Client: The target is a HEPN domain-containing protein from Methanobrevibacter.

Target sequence: MFTKLIYENKEDLIPDSCDDRCINSTIINRSYYSAYSYSSLWLNNKYNFKVKKSWDFINDNEQYKSEHRQVIDELKYKKQFTCSNKLMECKRIRNIADYEMFHDITDKDVENCFKNMEYIIKKLKLEL

Starting minibinder sequence: NAEERLREMLYNISSYSPGQIVYLAKDASKEIRKEVLKALAAFSREQGDSDLYNAYSKALRAL

Here is the predicted structure of the unmutated complex.
């Protein structure tokens, strides 16, 4: 809901000290994490799936594939192929938004990530 | 000032998007950019987000 409100009122909500790139990055970030978190919850509630920790903090290395990748893969294993692909696409855009600060983010990128988030949540709710 | 704002954001890191923090830190001193990247890498690792962890760690090594 909050992400939808920001998206729909983006031009009216932009503070003077934050340009479009900042706002777009925030919408993308929140859209992705909403979809990821809901997918993780859905997998847990329906199949008792829990991600394995990917880091060995003693040796400071990755012991297993990332927790985000585990969720994307598990959706695929549970035959939610469209949700898995849309979540992966949102993650790609989120990586640009949260790291590639000089790489352009278009209004279409924002719309795609937000719409993918809405699709995933609606689809998985129907599969409860 | 900008340094104080970034330090507040890092103290409350979950309240902000990483892209917002990185963008606001882009013109900060080398010392502050290192602090930001360390915090974001640690947060990303805690969240199990290897893509962002690797990106921030690579940027940190390049400074």
């Amino acid at each position: 809901m909050f992400t939808k409100l920001i998206y729909e009122n983006k031009e009216d909500l932009i503070p003077d000290s934050c340009d479009d790139r900042c706002i777009n990055s925030t919408i993308i970030n929140r859209s992705y994490y909403s979809a990821y978190s809901y997918s993780s919850l859905w997998l847990n509630n329906k199949y008792n799936f829990k991600v394995k920790k990917s880091w060995d903090f003693i040796n400071d290395n990755e012991q297993y594939k990332s927790e985000h990748r585990q969720v994307i893969d598990e959706l695929k294993y549970k035959k939610q192929f469209t949700c898995s692909n849309k979540l992966m696409e949102c993650k790609r855009i989120r990586n640009i938004a949260d790291y590639e600060m000089f790489h352009d983010i278009t209004d279409k990128d924002v719309e795609n990530c937000f719409k993918n988030m809405e699709y995933i949540i609606k689809k998985l709710k129907l599969e409860l | 000032n900008a340094e104080e704002r970034l330090r507040e954001m890092l103290y409350n890191i979950s309240s902000y998007s990483p892209g917002q923090i990185v963008y606001l830190a882009k013109d900060a001193s080398k010392e502050i950019r290192k602090e930001v990247l360390k915090a974001l890498a640690a947060f990303s690792r805690e969240q199990g987000d290897s893509d962002l962890y690797n990106a921030y760690s690579k940027a940190l090594r390049a400074l």

Consultant: Every structure and effect here comes from computer prediction, with nothing measured in a lab.

Client: What happens with binder Tyr53 to Ile?

Consultant: Predicted affinity is essentially unchanged. In helix 4, either side chain rests against target Trp55, so a branched hydrocarbon seems adequate in this design. The baseline keeps Tyr.

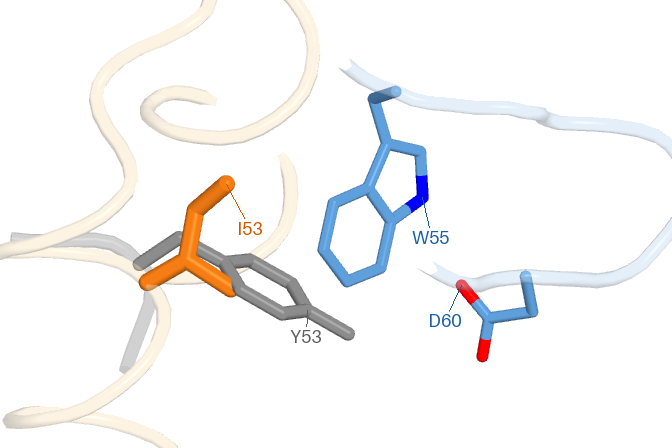
Tyr53 to Ile near target Trp55 and Asp60, with the old side chain gray, the new one orange and target residues blue. Each close-up shows one of several predicted models, with close polar atoms joined by dashes; only those that persist from model to model count as bonds in the text.

Client: And binder Pro18 to Asp?

Consultant: The mutant is predicted to bind more weakly. Pro18, in helix 2, lies against target Asp98, whereas the mutant cannot be placed reliably. Bringing two negative charges together is a plausible cause.

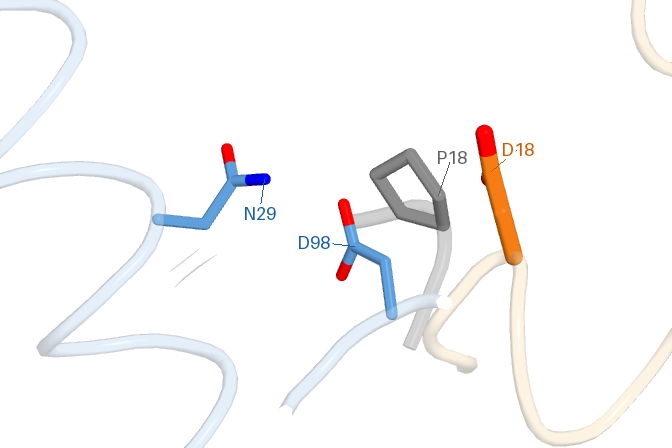
Pro18 to Asp, with target Asn29 and Asp98.

Client: What about Asp49 to Gly, in a binder loop?

Consultant: That is predicted to impair binding. Asp49 forms a salt bridge with target Arg94, hydrogen-bonds to target Tyr33 and touches target His68. Gly has no side chain to do this, and the mutant's position on the target is uncertain.

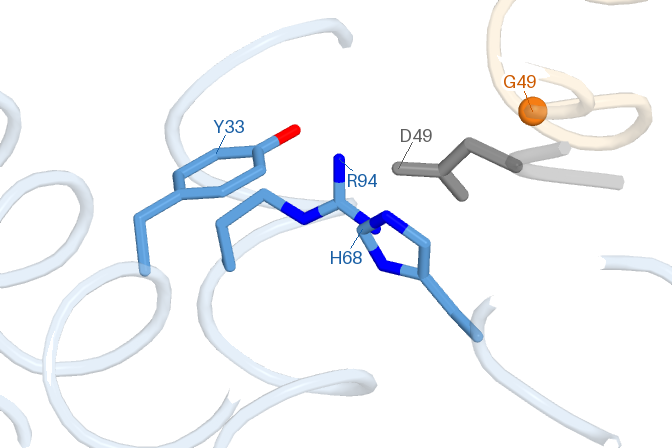
Asp49 to Gly, with target Tyr33, His68 and Arg94.

Client: How does binder Ala55 to Leu fare?

Consultant: Predicted affinity is higher. From helix 4, Ala touches only target Tyr99, while Leu also reaches target Asn95, probably filling spare room. Binder Asp51 trades its hydrogen bond to target Asn95 for one to target Ser66, and binder Arg45 loses touch with target Phe57. Leu55 joins the baseline.

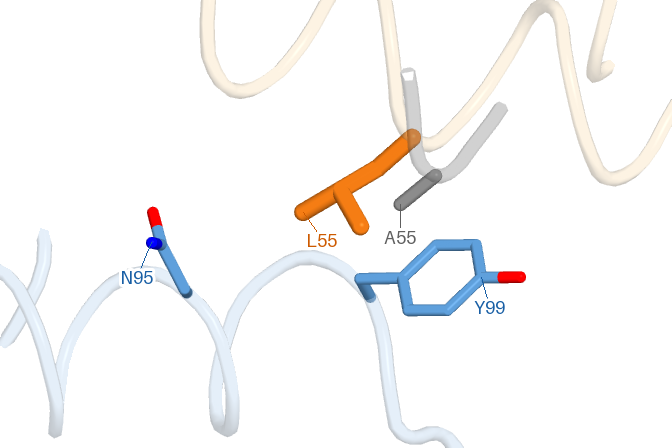
Ala55 to Leu, with target Asn95 and Tyr99.

Client: What does binder Asp49 to His do?

Consultant: It is predicted to bind far more weakly. Asp49 sits against target His68 and pairs with target Arg94. His yields no dependable complex, perhaps because its ring is bulkier and lacks the negative charge.

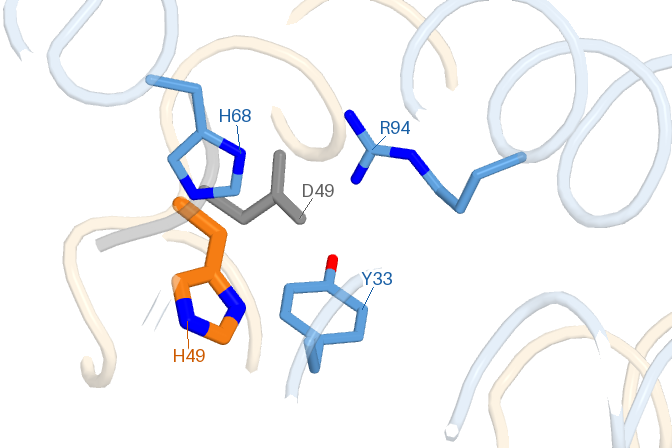
Asp49 to His, with target Tyr33, His68 and Arg94.

Client: And binder Gly19 to Leu?

Consultant: Predicted affinity is much lower. Gly19, in helix 2, hydrogen-bonds through its backbone to target Asp98. Such a close approach probably leaves no room for Leu, though the mutant's placement is too uncertain to show a clash.

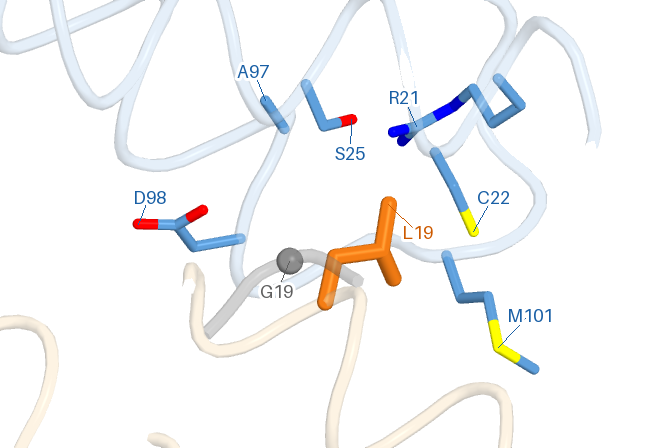
Gly19 to Leu, with target Arg21, Cys22, Ser25, Ala97, Asp98 and Met101.

Client: What about Tyr23 to Leu, in the same binder helix?

Consultant: This replacement is predicted to impair binding. Leu keeps Tyr's contacts with target Arg21 and Cys22 and adds target Met101, but loses the packing and hydrogen bond with target Asp19. Binder Leu24 also parts from target Cys22. Tyr's reach and hydroxyl seem worth more than the new nonpolar contact.

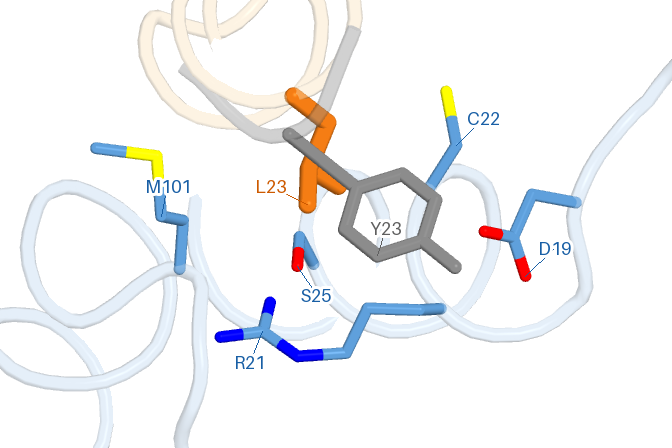
Tyr23 to Leu, with target Asp19, Arg21, Cys22, Ser25 and Met101.

Client: How about binder Asp49 to Tyr?

Consultant: Predicted affinity falls sharply, and no convincing binding arrangement emerges. A large neutral ring cannot reproduce Asp's salt bridge to target Arg94, and may crowd target His68.

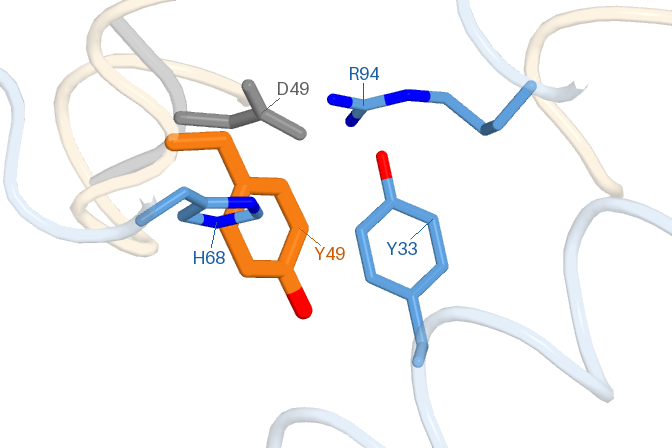
Asp49 to Tyr, with target Tyr33, His68 and Arg94.

Client: And binder Arg33 to Phe?

Consultant: The mutant is predicted to bind much more tightly. Arg33, in helix 3, has no consistent contact with the target, whereas Phe settles against target Met101. Aromatic rings suit methionine's flexible, sulfur-containing side chain, which may explain the gain. Phe33 enters the baseline.

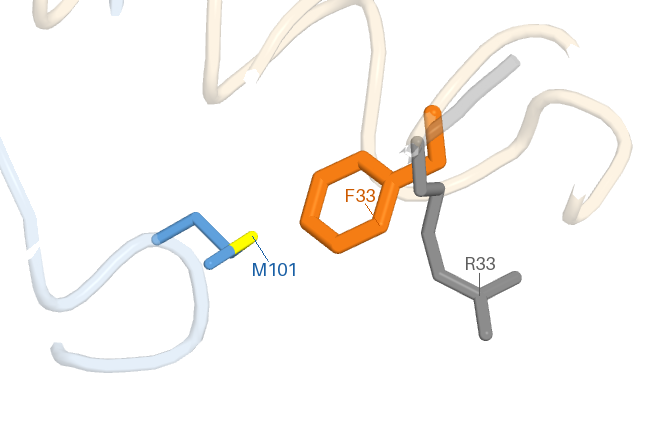
Arg33 to Phe, with target Met101.

Client: What comes of binder Asp51 to Gln?

Consultant: It is predicted to impair binding severely. Asp51, in helix 4, forms a salt bridge with target Lys91 and a hydrogen bond with target Ser66. Gln instead hydrogen-bonds to target Lys91 and Asn95, while binder Ser50 loses its bond to target Glu67. Neutral hydrogen bonds apparently cannot stand in for the charge pair.

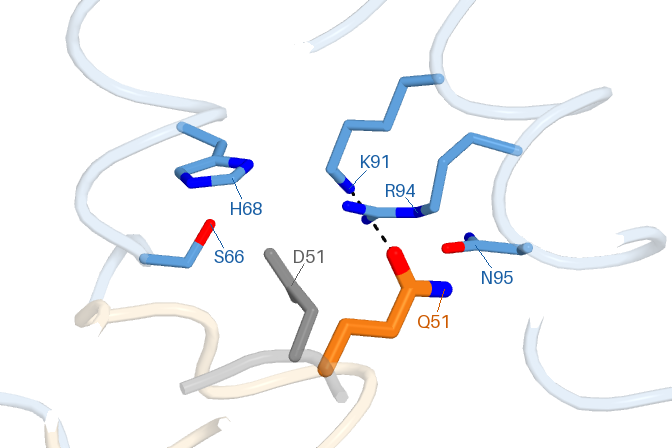
Asp51 to Gln, with target Ser66, His68, Lys91, Arg94 and Asn95.

Client: What about binder Gly48 to Ser?

Consultant: That is predicted to improve binding. Either residue only grazes target Glu67 and His68, so the contacts do not explain it. Ser might steady the loop carrying binder Asp49, but that is a guess. The baseline takes Ser48.

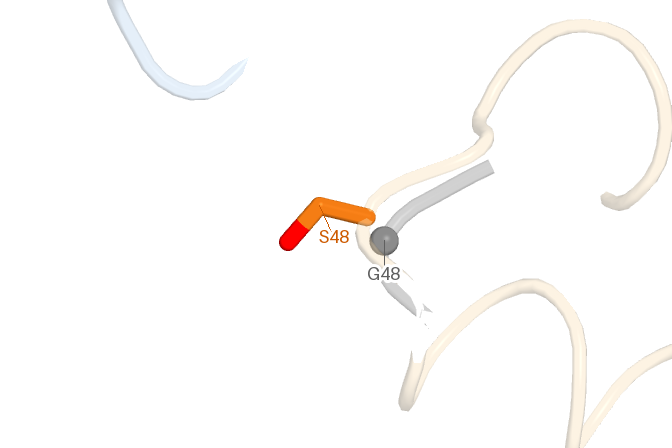
Gly48 to Ser, with no target residue near enough to be drawn.

Client: And binder Tyr53 to Ile, on this baseline?

Consultant: Here predicted affinity is far lower. Tyr53 now lies against target Trp55 and Phe57 and hydrogen-bonds to target Asp60, while Ile makes no lasting contact. Binder Asp51 also loses its bond to target Ser66 and its packing against target Lys91, gaining a bond to target Asn95. Tyr does more than in the starting design, which likely explains why the same replacement is now costly.

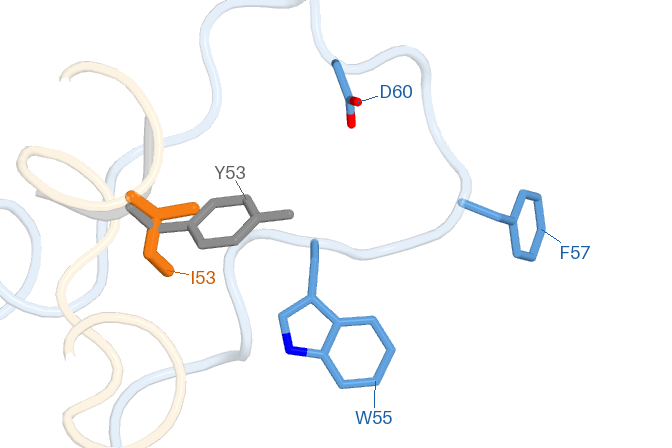
Tyr53 to Ile, with target Trp55, Phe57 and Asp60.

Client: What does binder Asp49 to Glu do?

Consultant: The mutant is predicted to bind much more weakly, and has no trustworthy placement. Glu keeps the charge but is one carbon longer. Together with Gly, His and Tyr, it suggests that pairing with target Arg94 beside target His68 takes both Asp's charge and its short reach.

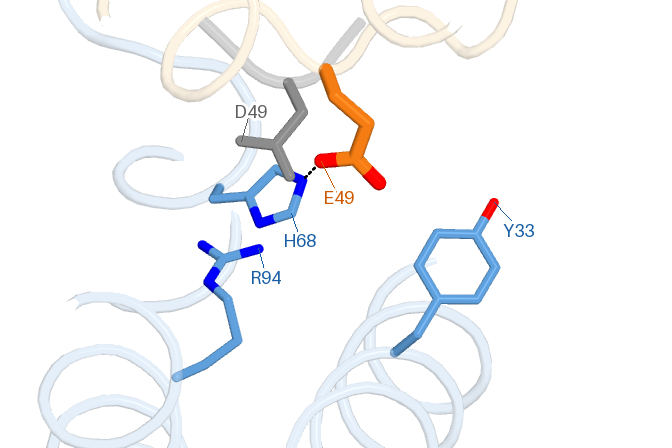
Asp49 to Glu, with target Tyr33, His68 and Arg94.

Client: How does binder Asp51 to Val fare?

Consultant: Predicted affinity drops steeply, and the complex is left unresolved. Val can supply neither the salt bridge to target Lys91 nor the hydrogen bond to target Ser66. As with Gln, the missing charge is a likely cause.

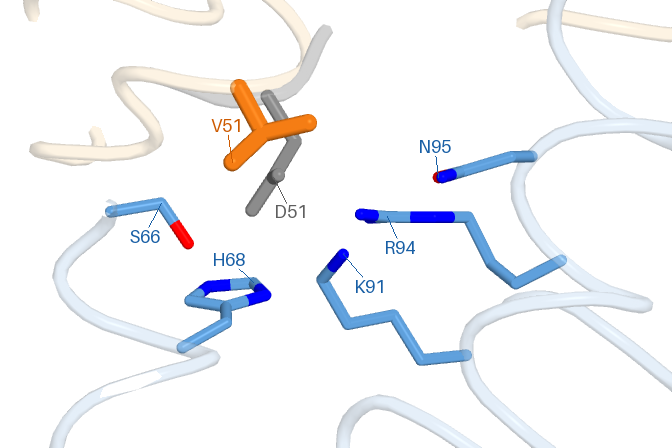
Asp51 to Val laid onto the earlier design's pose, with target Ser66, His68, Lys91, Arg94 and Asn95.

Client: And binder Phe33 to Arg?

Consultant: This reversal is predicted to impair binding. The contact with target Met101 disappears, binder Arg45 and Tyr53 leave target Phe57, and binder Asn54 leaves target Trp55. Phe33 may therefore help seat the binder as a whole.

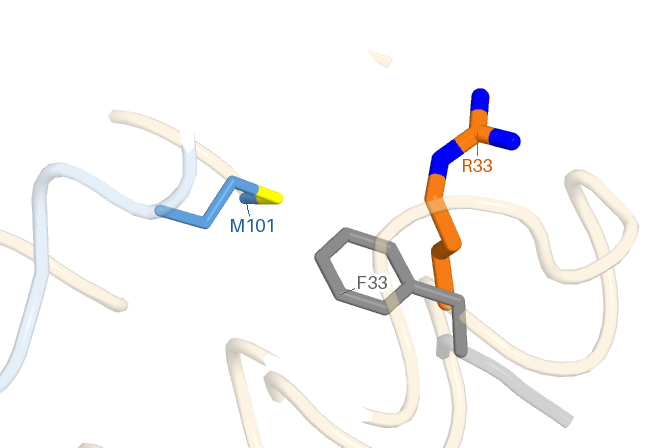
Phe33 to Arg, with target Met101.

Client: What about binder Leu55 to Pro?

Consultant: It is predicted to bind far more weakly. Leu nestles against target Asn95 and Tyr99, while the mutant finds no reliable fit. Pro lacks a backbone NH and probably distorts helix 4, which carries much of the interface.

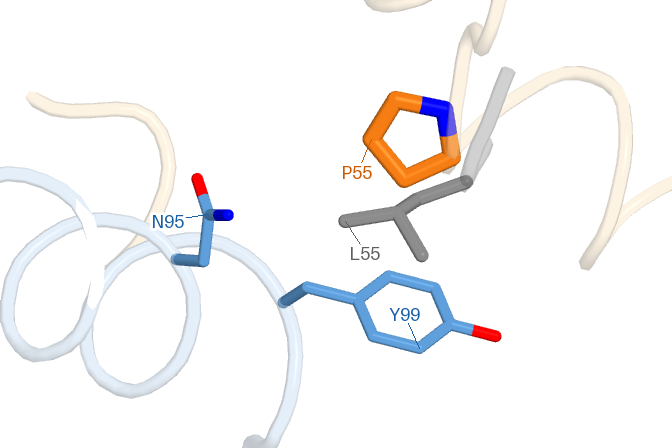
Leu55 to Pro laid onto the earlier design's pose, with target Asn95 and Tyr99.

Client: And binder Gln47 to Glu?

Consultant: Predicted affinity is lower. Neither side chain at this helix 3 position touches the target consistently, so the contacts offer no explanation. The baseline keeps Gln.

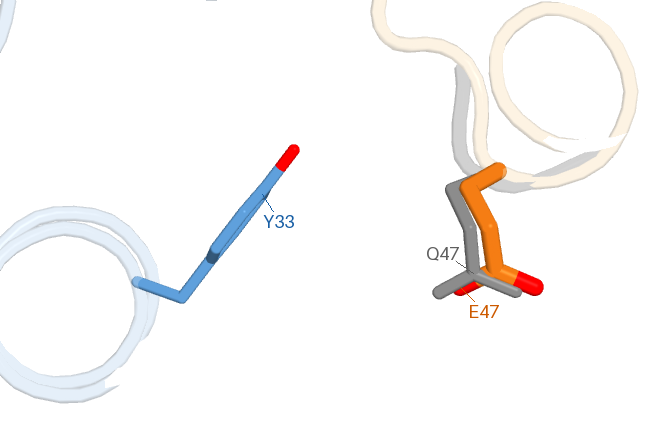
Gln47 to Glu, with target Tyr33.

Client: Which design comes out best overall?

Consultant: The one combining Ala55 to Leu, Arg33 to Phe and Gly48 to Ser. It is predicted to bind much more tightly than the starting design, with a confidently modelled interface.

Its sequence is: NAEERLREMLYNISSYSPGQIVYLAKDASKEIFKEVLKALAAFSREQSDSDLYNLYSKALRAL

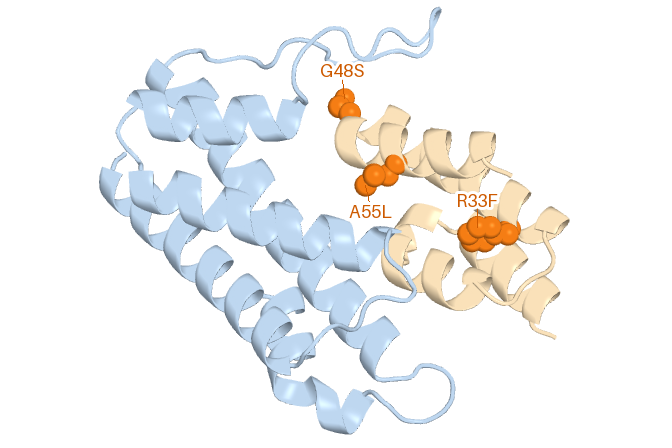
The whole final complex, with the target pale blue, the binder pale orange and side chains that differ from the start as orange spheres.

Client: So what does this target want from a binder?

Consultant: The predictions favor short, negatively charged side chains facing its basic residues: binder Asp49 at target Arg94, and binder Asp51 at target Lys91. They favor nonpolar bulk nearby, with binder Leu55 against target Asn95 and Tyr99, and binder Phe33 against target Met101. Binder Tyr23 and Tyr53 each offer a ring for packing and a hydroxyl suited to an acid, target Asp19 and Asp60 respectively.

Near target Asp98, they favor binder Pro18 and the tiny Gly19. Binder Ser48 and Gln47 are also preferred, for unclear reasons. Binder Leu52 and Tyr56 contact target Asp98 too, but are untested.

In the binder, the predictions argue against neutralizing Asp49 or Asp51, lengthening Asp49, trading either Tyr23 or Tyr53 for an aliphatic residue, and introducing an acid at 18 or 47, bulk at 19, or Pro at 55.